Designing a minibinder against a bacterial peroxiredoxin

The surface covered by the binder had two neighbouring parts: a loop running into a cysteine-bearing helix, and a stretch of strand and loop displaying methionine, tyrosine and lysine side chains. It belonged to a bacterial thioredoxin-dependent peroxiredoxin, an enzyme that reduces peroxides.

Target sequence: MTNSAASTTPIEAGAPAPDLTLLDDQGTPVALRGLTGTRVVLYFYPKDDTPGCTTQACALRDSWSEFDAVDDLLVYGVSPDDAASHQKFRTKHDLPFHLLVDEDHKLADAFGLWVEKSMYGKKYWGIERSTVILAADGTVQAVKRKVKPGEHVDWLRGELGL

Starting minibinder, 93 residues: ELDDDVDKDDIEIIYRIIAKEYSALVSKKKLRKMKKAFLAFRSFLFKNPSESVRKTPEYKRLRREKHKQIMAVVRMYERNRKLLKKGLPPINQ

Modelled complex:
């Protein structure tokens, strides 16, 4: 049986955005329900500056001109890393988008993306690499679970009509 | 073999967890070898060639070779953990 605090089922399309405010890498508050009128991409990844996370971030950077040209679109990466780690990751790879600090995994939990995993016979909790798109009306437009880093940008293009 | 569904970026996270738990059941020398193997495997994965290259038998063989050194220590830990549960001392530390 899934309990609501730690292993809830991921949020489905049509649900309202969680009532959460996170800080970005520069300490700017981002209130998810305060972003109505704007589509929001939240892409969840396990850890700054690891190979898959770097591939994903750099692919988005390399295609940034087409996303930056979209009216009323915001893109955030989300991971449990702190602001200092996010700042290093952004600077190292010249990322043009901001990263949200989810140290308590509250945002990941709200989407059901903080999950129990297993590797080498050890169980641990971590981020399921996923992307959520919030519609301009503040509801979840799409959720892609188990995102493969090299396929992420193409999926975003499809969902955003690019 | 590392499951295709496993997010390989978790390798650095899980290494810290495993190293802490293994320290009682595996020698420091073998833990250093395991750390070196994790770093080599991470470096191999970081090269991140195209999907067509990653699917070749040659790439898969190299990936398996680099992963094998990690698995030797994992198997030793699991054997010693089972021995400890039976009240027996660890072996081949």
């Amino acid at each position: 049986m899934t309990n609501s605090a730690a292993s809830t089922t991921p949020i489905e399309a049509g649900a309202p955005a969680p009532d959460l405010t996170l800080l970005d890498d520069q300490g700017t508050p981002v209130a998810l329900r305060g972003l109505t009128g704007t589509r929001v991409v939240l892409y969840f990844y396990p850890k700054d500056d690891t190979p898959g996370c770097t591939t994903q971030a750099c692919a988005l950077r390399d295609s940034w001109s087409e996303f930056d040209a979209v009216d009323d679109l915001l893109v955030y990466g989300v991971s449990p890393d702190d602001a200092a780690s996010h700042q290093k990751f952004r600077t190292k790879h010249d990322l043009p988008f901001h990263l949200l600090v989810d140290e308590d995994h509250k945002l990941a939990d709200a989407f059901g993306l903080w999950v129990e995993k297993s590797m080498y016979g050890k169980k641990y909790w971590g981020i399921e690499r996923s992307t959520v798109i919030l519609a301009a009306d503040g509801t979840v437009q799409a959720v892609k679970r188990k995102v493969k880093p090299g396929e992420h940008v193409d999926w975003l293009r499809g969902e955003l009509g690019l | 073999e590392l499951d295709d569904d496993v997010d390989k970026d978790d390798i650095e996270i899980i290494y810290r967890i495993i190293a802490k738990e293994y320290s009682a059941l595996v020698s420091k020398k073998k833990l250093r070898k395991m750390k070196k193997a994790f770093l080599a495997f991470r470096s191999f994965l970081f090269k991140n060639p195209s999907e067509s290259v990653r699917k070749t038998p040659e790439y898969k063989r190299l990936r398996r070779e680099k992963h094998k050194q990690i698995m030797a220590v994992v198997r030793m830990y699991e054997r010693n953990r089972k021995l400890l549960k039976k009240g027996l001392p660890p072996i081949n530390q």

The binder's first helix spanned both parts, from target T50 through C53 to target K117 through Y124. Its second helix lay against target P51, and its fourth against target Y120. All structures, and all judgments of stronger, weaker or unchanged binding, were computed rather than measured. Each variant was made from the working design, meaning the best one up to that point.

The binder bearing D10S was predicted to engage the target far less tightly than the starting design did. In the first helix, D10 had formed a salt bridge with target K117, and had packed against and hydrogen-bonded to target Y124. Serine is shorter and uncharged, so losing the salt bridge was a plausible cause, although the variant could not be placed reliably.

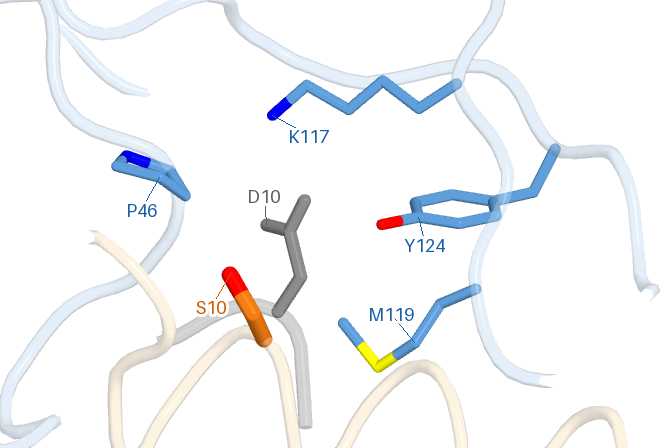
D10S overlaid on the earlier pose, with the old side chain gray, the new one orange, and target P46, K117, M119 and Y124 blue. In every panel, a dashed line is a polar contact in that particular model; only those that persist from model to model count as bonds in the text.

In the D9E+I14M+N48I variant, predicted recognition of the target was far poorer. Binder D9 had hydrogen-bonded to target T50 and the backbone of G52 and C53, while pairing with R129. Binder I14 had rested on target M119, Y120 and Y124, and the loop residue N48 had hydrogen-bonded to target T55. No dependable arrangement emerged, and the blame could not be divided among the substitutions.

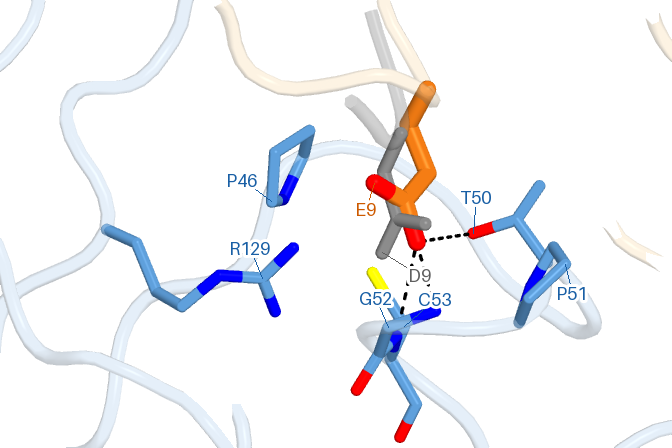
D9E beside target P46, T50, P51, G52, C53 and R129.

Against the working design, D9E+V74F+E78I lost on predicted affinity. In the fourth helix, V74 had leaned on target Y120, which E78 only grazed. The new contacts were uncertain. The recurrence of D9E suggested that glutamate might overshoot a site that fitted aspartate, but that substitution was never tested alone.

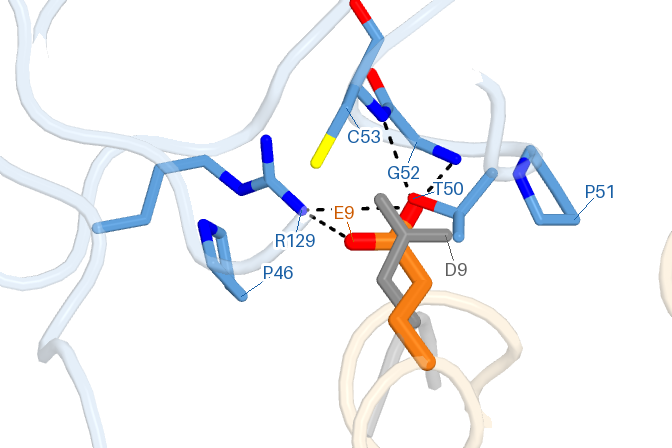
D9E in this variant, with target T50 through C53 and R129.

The next change was E78D, and the computed hold on the target was neither tighter nor looser. The shorter acid gave up a marginal touch on target Y120. Elsewhere, binder H67 lost its hydrogen bond to that tyrosine, binder F46 left target T54, and binder R81 approached the like-charged target K122. These shifts apparently cost little overall, and the starting design stayed in place.

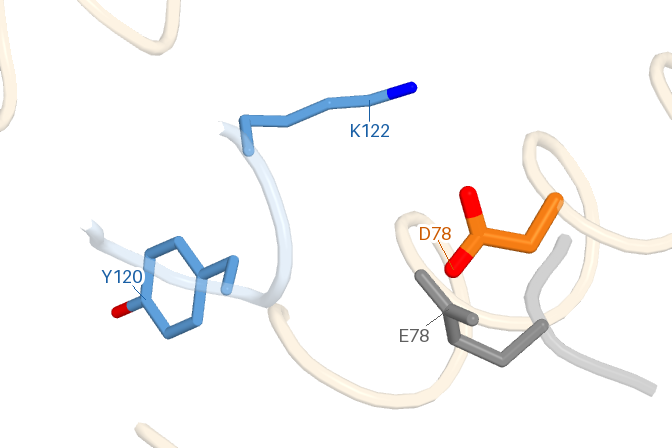
E78D with target Y120 and K122.

Modelled with the target, I14L+E21L+L45Y seemed a much weaker binder. It reshaped the side chain lying on target M119, Y120 and Y124, removed the acid paired with target K122, and put a large ring where the second helix skimmed target P51. Either crowding or the lost charge could have mattered, but the model was too uncertain to say.

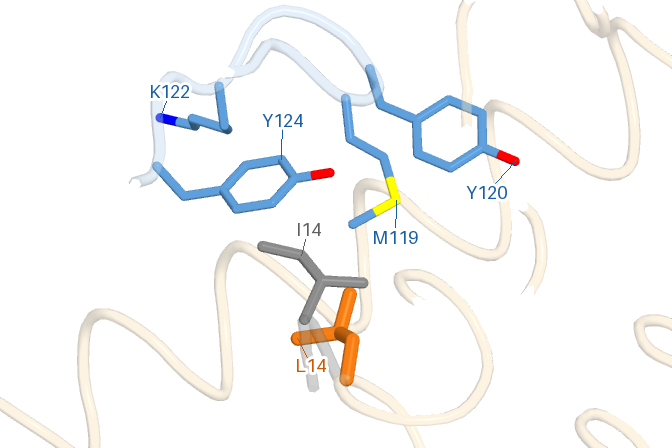
I14L among target M119, Y120, K122 and Y124.

The binder bearing V6E+D9G+R16F was expected to engage the target far less tightly, and it found no convincing placement. The loop residue V6 had touched target M119, while binder R16 had sat near the like-charged target K47. Any relief from removing that repulsion was presumably outweighed by putting an acid beside methionine, or by deleting the carboxylate behind D9's hydrogen bonds and salt bridge.

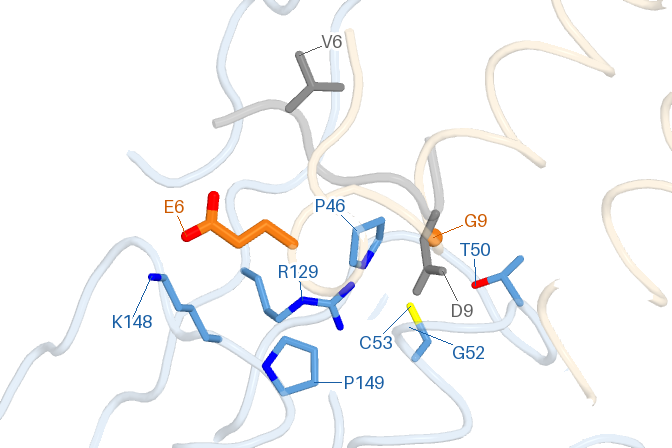
D9G and V6E with target T50, G52, C53, R129, K148 and P149.

In the M71Y variant, predicted recognition was better. This fourth-helix position lay against target Y120 both before and after, while binder I14 lost its contact with that ring. An aromatic side chain may have offered the target tyrosine a broader, more rigid partner than methionine had. M71Y was carried forward into the working design.

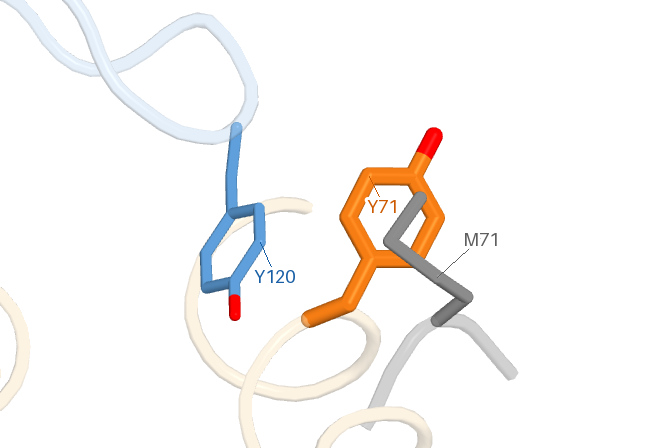
M71Y beside target Y120.

Against that new working design, K66A won on predicted affinity by a wide margin. Neither lysine nor alanine at this fourth-helix position kept contact with the target, so the effect appeared indirect. Binder D10, I13 and I14 gained packing against target K117, K47 and Y120, respectively. Meanwhile binder V6 left target M119, binder E12 left target K47, and D10 lost its hydrogen bond to target Y124. Alanine favors helices and may have helped the binder settle differently, though these exchanges did not clearly explain so large a gain. K66A was kept.

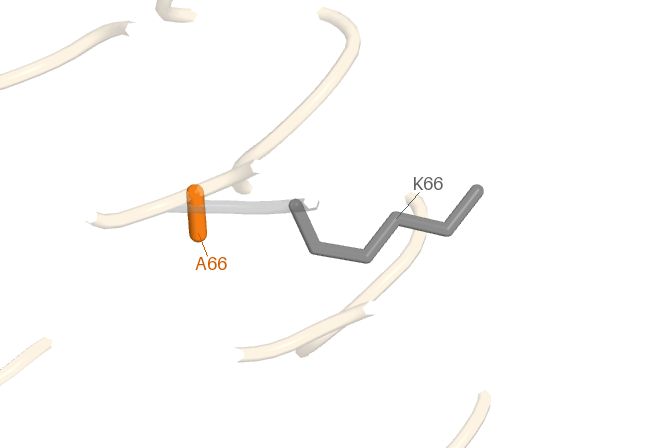
K66A, with no target residue near enough to draw.

Then came D9P, and the computed hold became far looser. Aspartate's hydrogen bonds to target T50, G52 and C53 and its salt bridge with R129 gave way to simple packing against target P46. The start of a helix exposes backbone NH groups that welcome a negative charge, especially with an arginine nearby. Proline could offer them nothing comparable, which probably explained the loss.

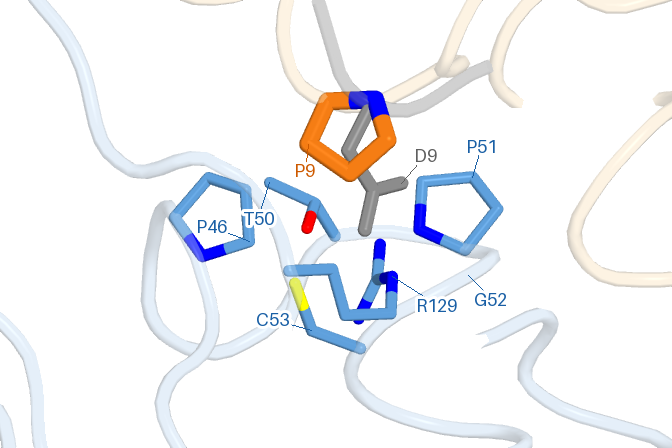
D9P with target P46, T50, P51, G52, C53 and R129.

The L45M variant, modelled in the complex, seemed no different as a binder. Leucine and methionine both rested on target P51 from the second helix. That proline apparently accepted either nonpolar partner, and the working design retained leucine.

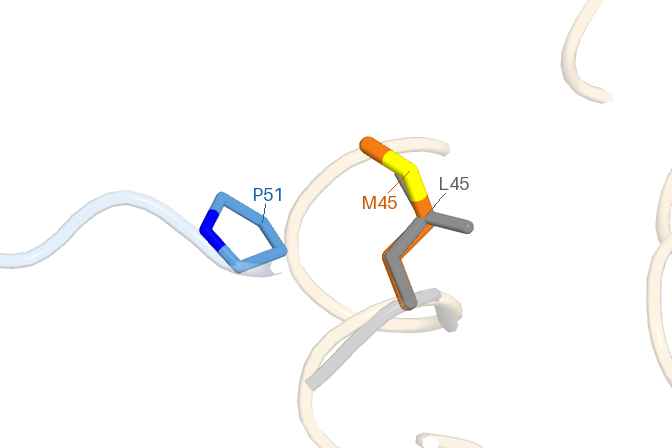
L45M next to target P51.

The binder bearing L2F+E12L+E51L was predicted to engage the target less tightly. Position 2 stayed on target Y120, position 12 added target P51 to its contact with T50, and the third-helix L51 just brushed target G150. Binder D10 regained its hydrogen bond to target Y124, and binder F46 reached target D49. However, binder I11 and I13 lost their packing on target M119 and Y124, and binder R42 lost its hydrogen bond to the D49 backbone. The added hydrophobic surface seemingly did not repay the disturbance, though no single substitution could be blamed.

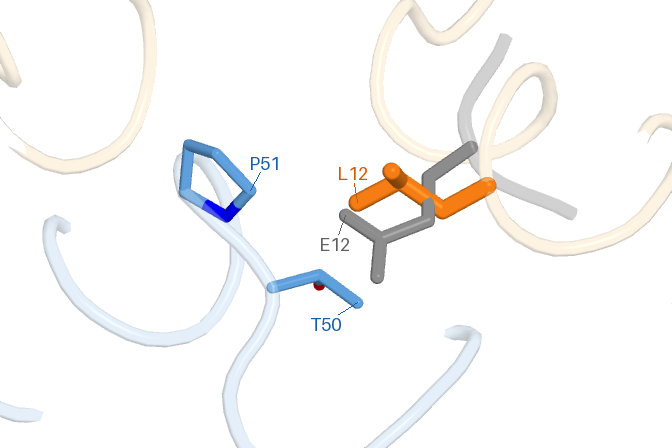
E12L beside target T50 and P51.

In the I14A+H67D+M76E variant, predicted recognition was better. Alanine at 14 still touched target M119, Y120 and Y124, though no longer K122. Aspartate at 67 preserved histidine's packing and hydrogen bond with target Y120, and position 76 remained off the interface. Binder V6 returned to target M119, binder I17 reached target K122, and binder D10 gained a backbone hydrogen bond to target Y124. A smaller residue at 14 might have let the first helix sit closer, and the added acids might have suited this lysine-rich surface. The credit belonged to the set, and all three joined the working design.

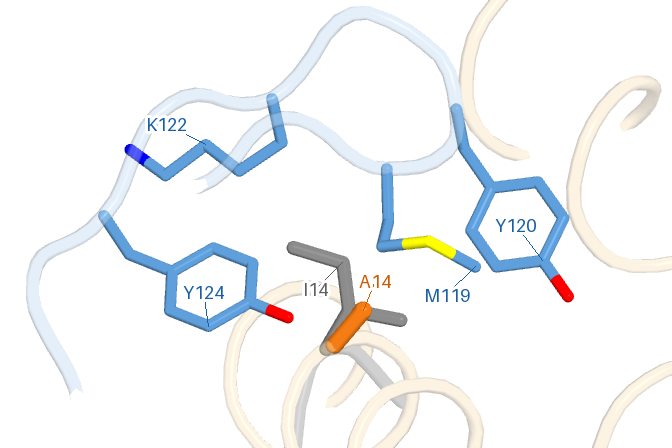
I14A among target M119, Y120, K122 and Y124.

Against this working design, A19L+A40E+V53A tied on predicted affinity. These positions, in the first, second and third helices, had no lasting contact with the target before or after. That probably explained their tolerance of changes in size and charge. None was adopted.

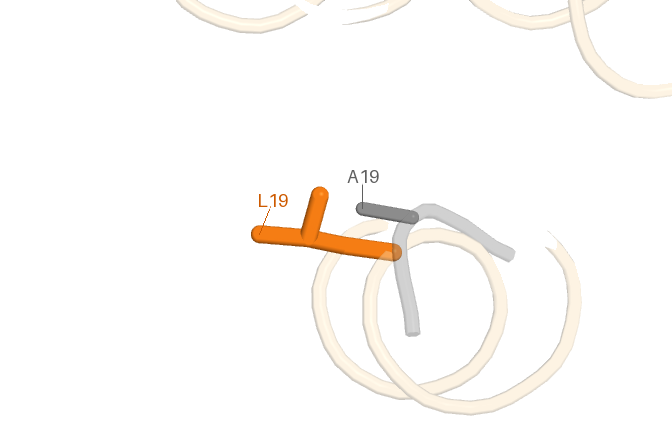
A19L, with no target residue within drawing distance.

With I17M, the computed hold was neither tighter nor looser. Methionine took over isoleucine's packing from the first helix onto target K122 and Y124, while binder A14 slipped off Y124. Either hydrophobic side chain seemed able to cover the lysine's carbon chain and the tyrosine ring, and isoleucine remained.

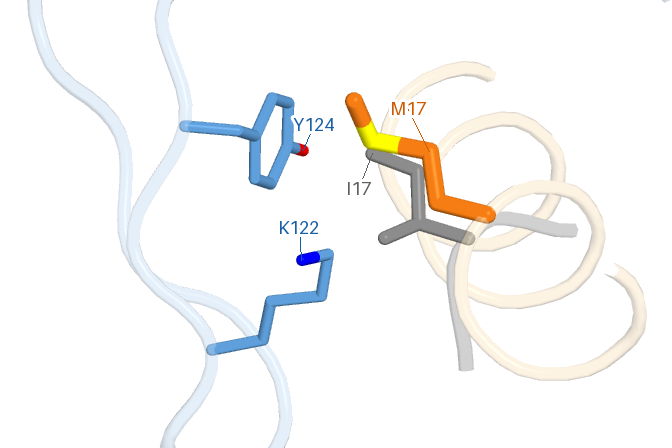
I17M with target K122 and Y124.

Modelled with the target, E12D seemed to bind about as well as the working design. The shorter acid in the first helix stayed against target T50 and also touched P51. The extra contact brought no evident benefit, and the substitution was left behind.

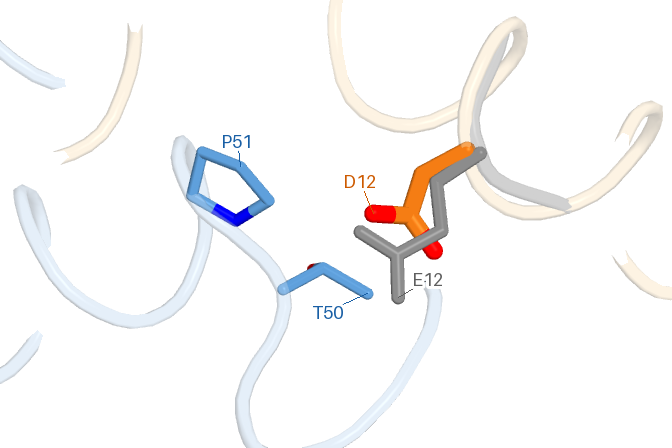
E12D beside target T50 and P51.

The binder bearing E12P was predicted to engage the target about as tightly as the working design did. Proline exchanged target T50 for P51. Binder D10 shifted its packing from target K117 to M119, binder E51 gained packing and a hydrogen bond at target G150, and binder R42 lost its bond to target D49. Proline often disrupts helices, but may have been tolerated so near the start of this one. E12 was retained.

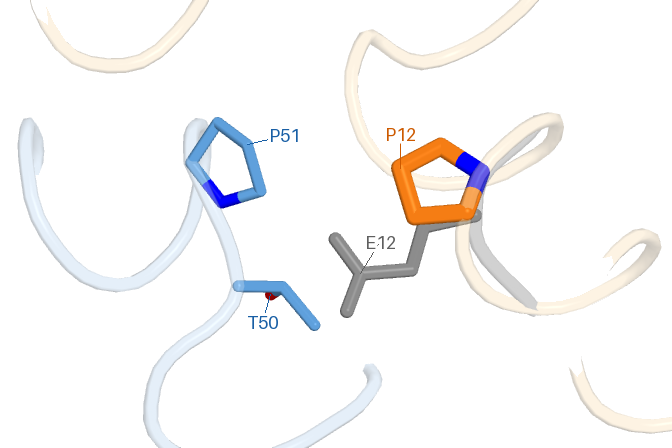
E12P beside target T50 and P51.

In the L83K variant, predicted recognition was intact. Neither side chain made a persistent target contact from this part of the fourth helix, so the new charge presumably had little to act on. The working design was unchanged.

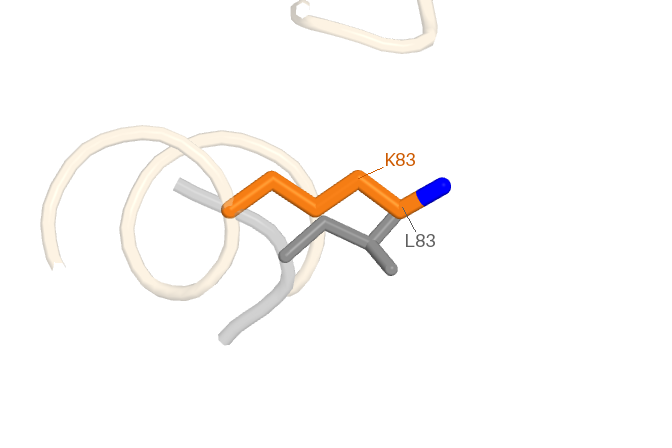
L83K, with no target residue close enough to show.

Against the working design, I18E lost heavily on predicted affinity. Isoleucine in the first helix had packed against target Y120 and K122, whereas glutamate held on to neither, and binder D10 lost its backbone hydrogen bond to target Y124. A nearby lysine might seem to invite an acid, but this spot apparently needed nonpolar cover. Isoleucine stayed.

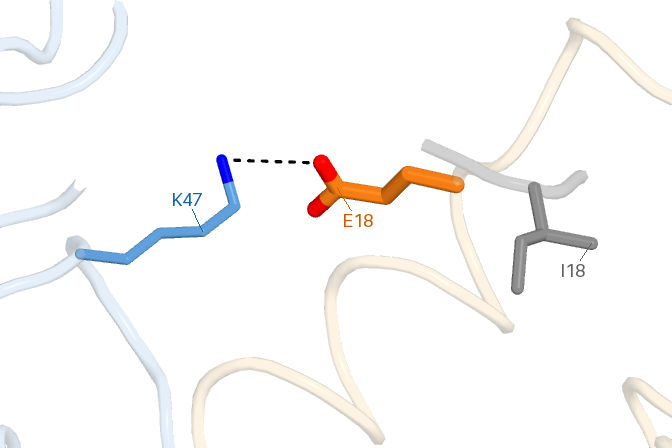
I18E with target K47, the earlier binder overlaid on the new pose.

The best design overall therefore carried I14A+K66A+H67D+M71Y+M76E. It was predicted to bind far better than the start, and its interface was modelled with confidence.

Final sequence: ELDDDVDKDDIEIAYRIIAKEYSALVSKKKLRKMKKAFLAFRSFLFKNPSESVRKTPEYKRLRREADKQIYAVVREYERNRKLLKKGLPPINQ

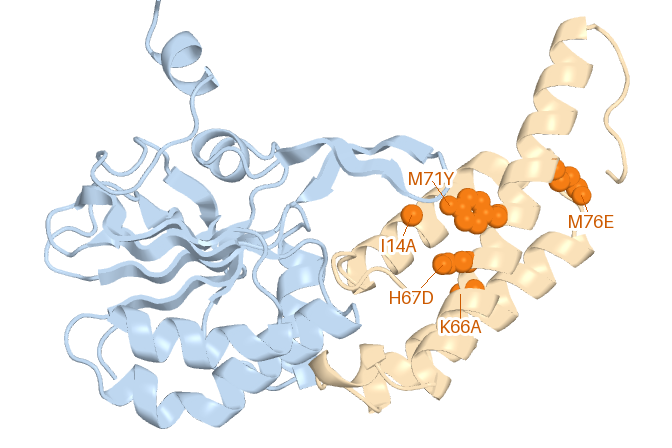
The whole final complex, with the target pale blue, the binder pale orange and the side chains that differ from the start as orange spheres.

What, then, did this target want? The predictions favored precisely placed acids on the binder: D9 at the start of the target helix bearing C53 and beside R129, and D10 against target K117. Binder D7 and E21 also formed salt bridges, with target R129 and K122, though neither was tested alone.

Around target M119, Y120 and Y124, they favored a nonpolar first-helix face made of I11, I13, A14, I17 and I18, with methionine acceptable at 17. On the fourth helix, they preferred tyrosine to methionine at 71, against target Y120, and alanine to lysine at 66, outside the interface. Alanine at 14 and a hydrogen-bonding aspartate at 67 were supported only as a set with E76. Binder L45 and F46 covered target P51, while position 12 tolerated several shapes.

The changes to avoid, by these predictions, were replacing either aspartate at 9 or 10 and putting an acid at 18. Combinations that traded charged residues for hydrophobic bulk also fared poorly in the models.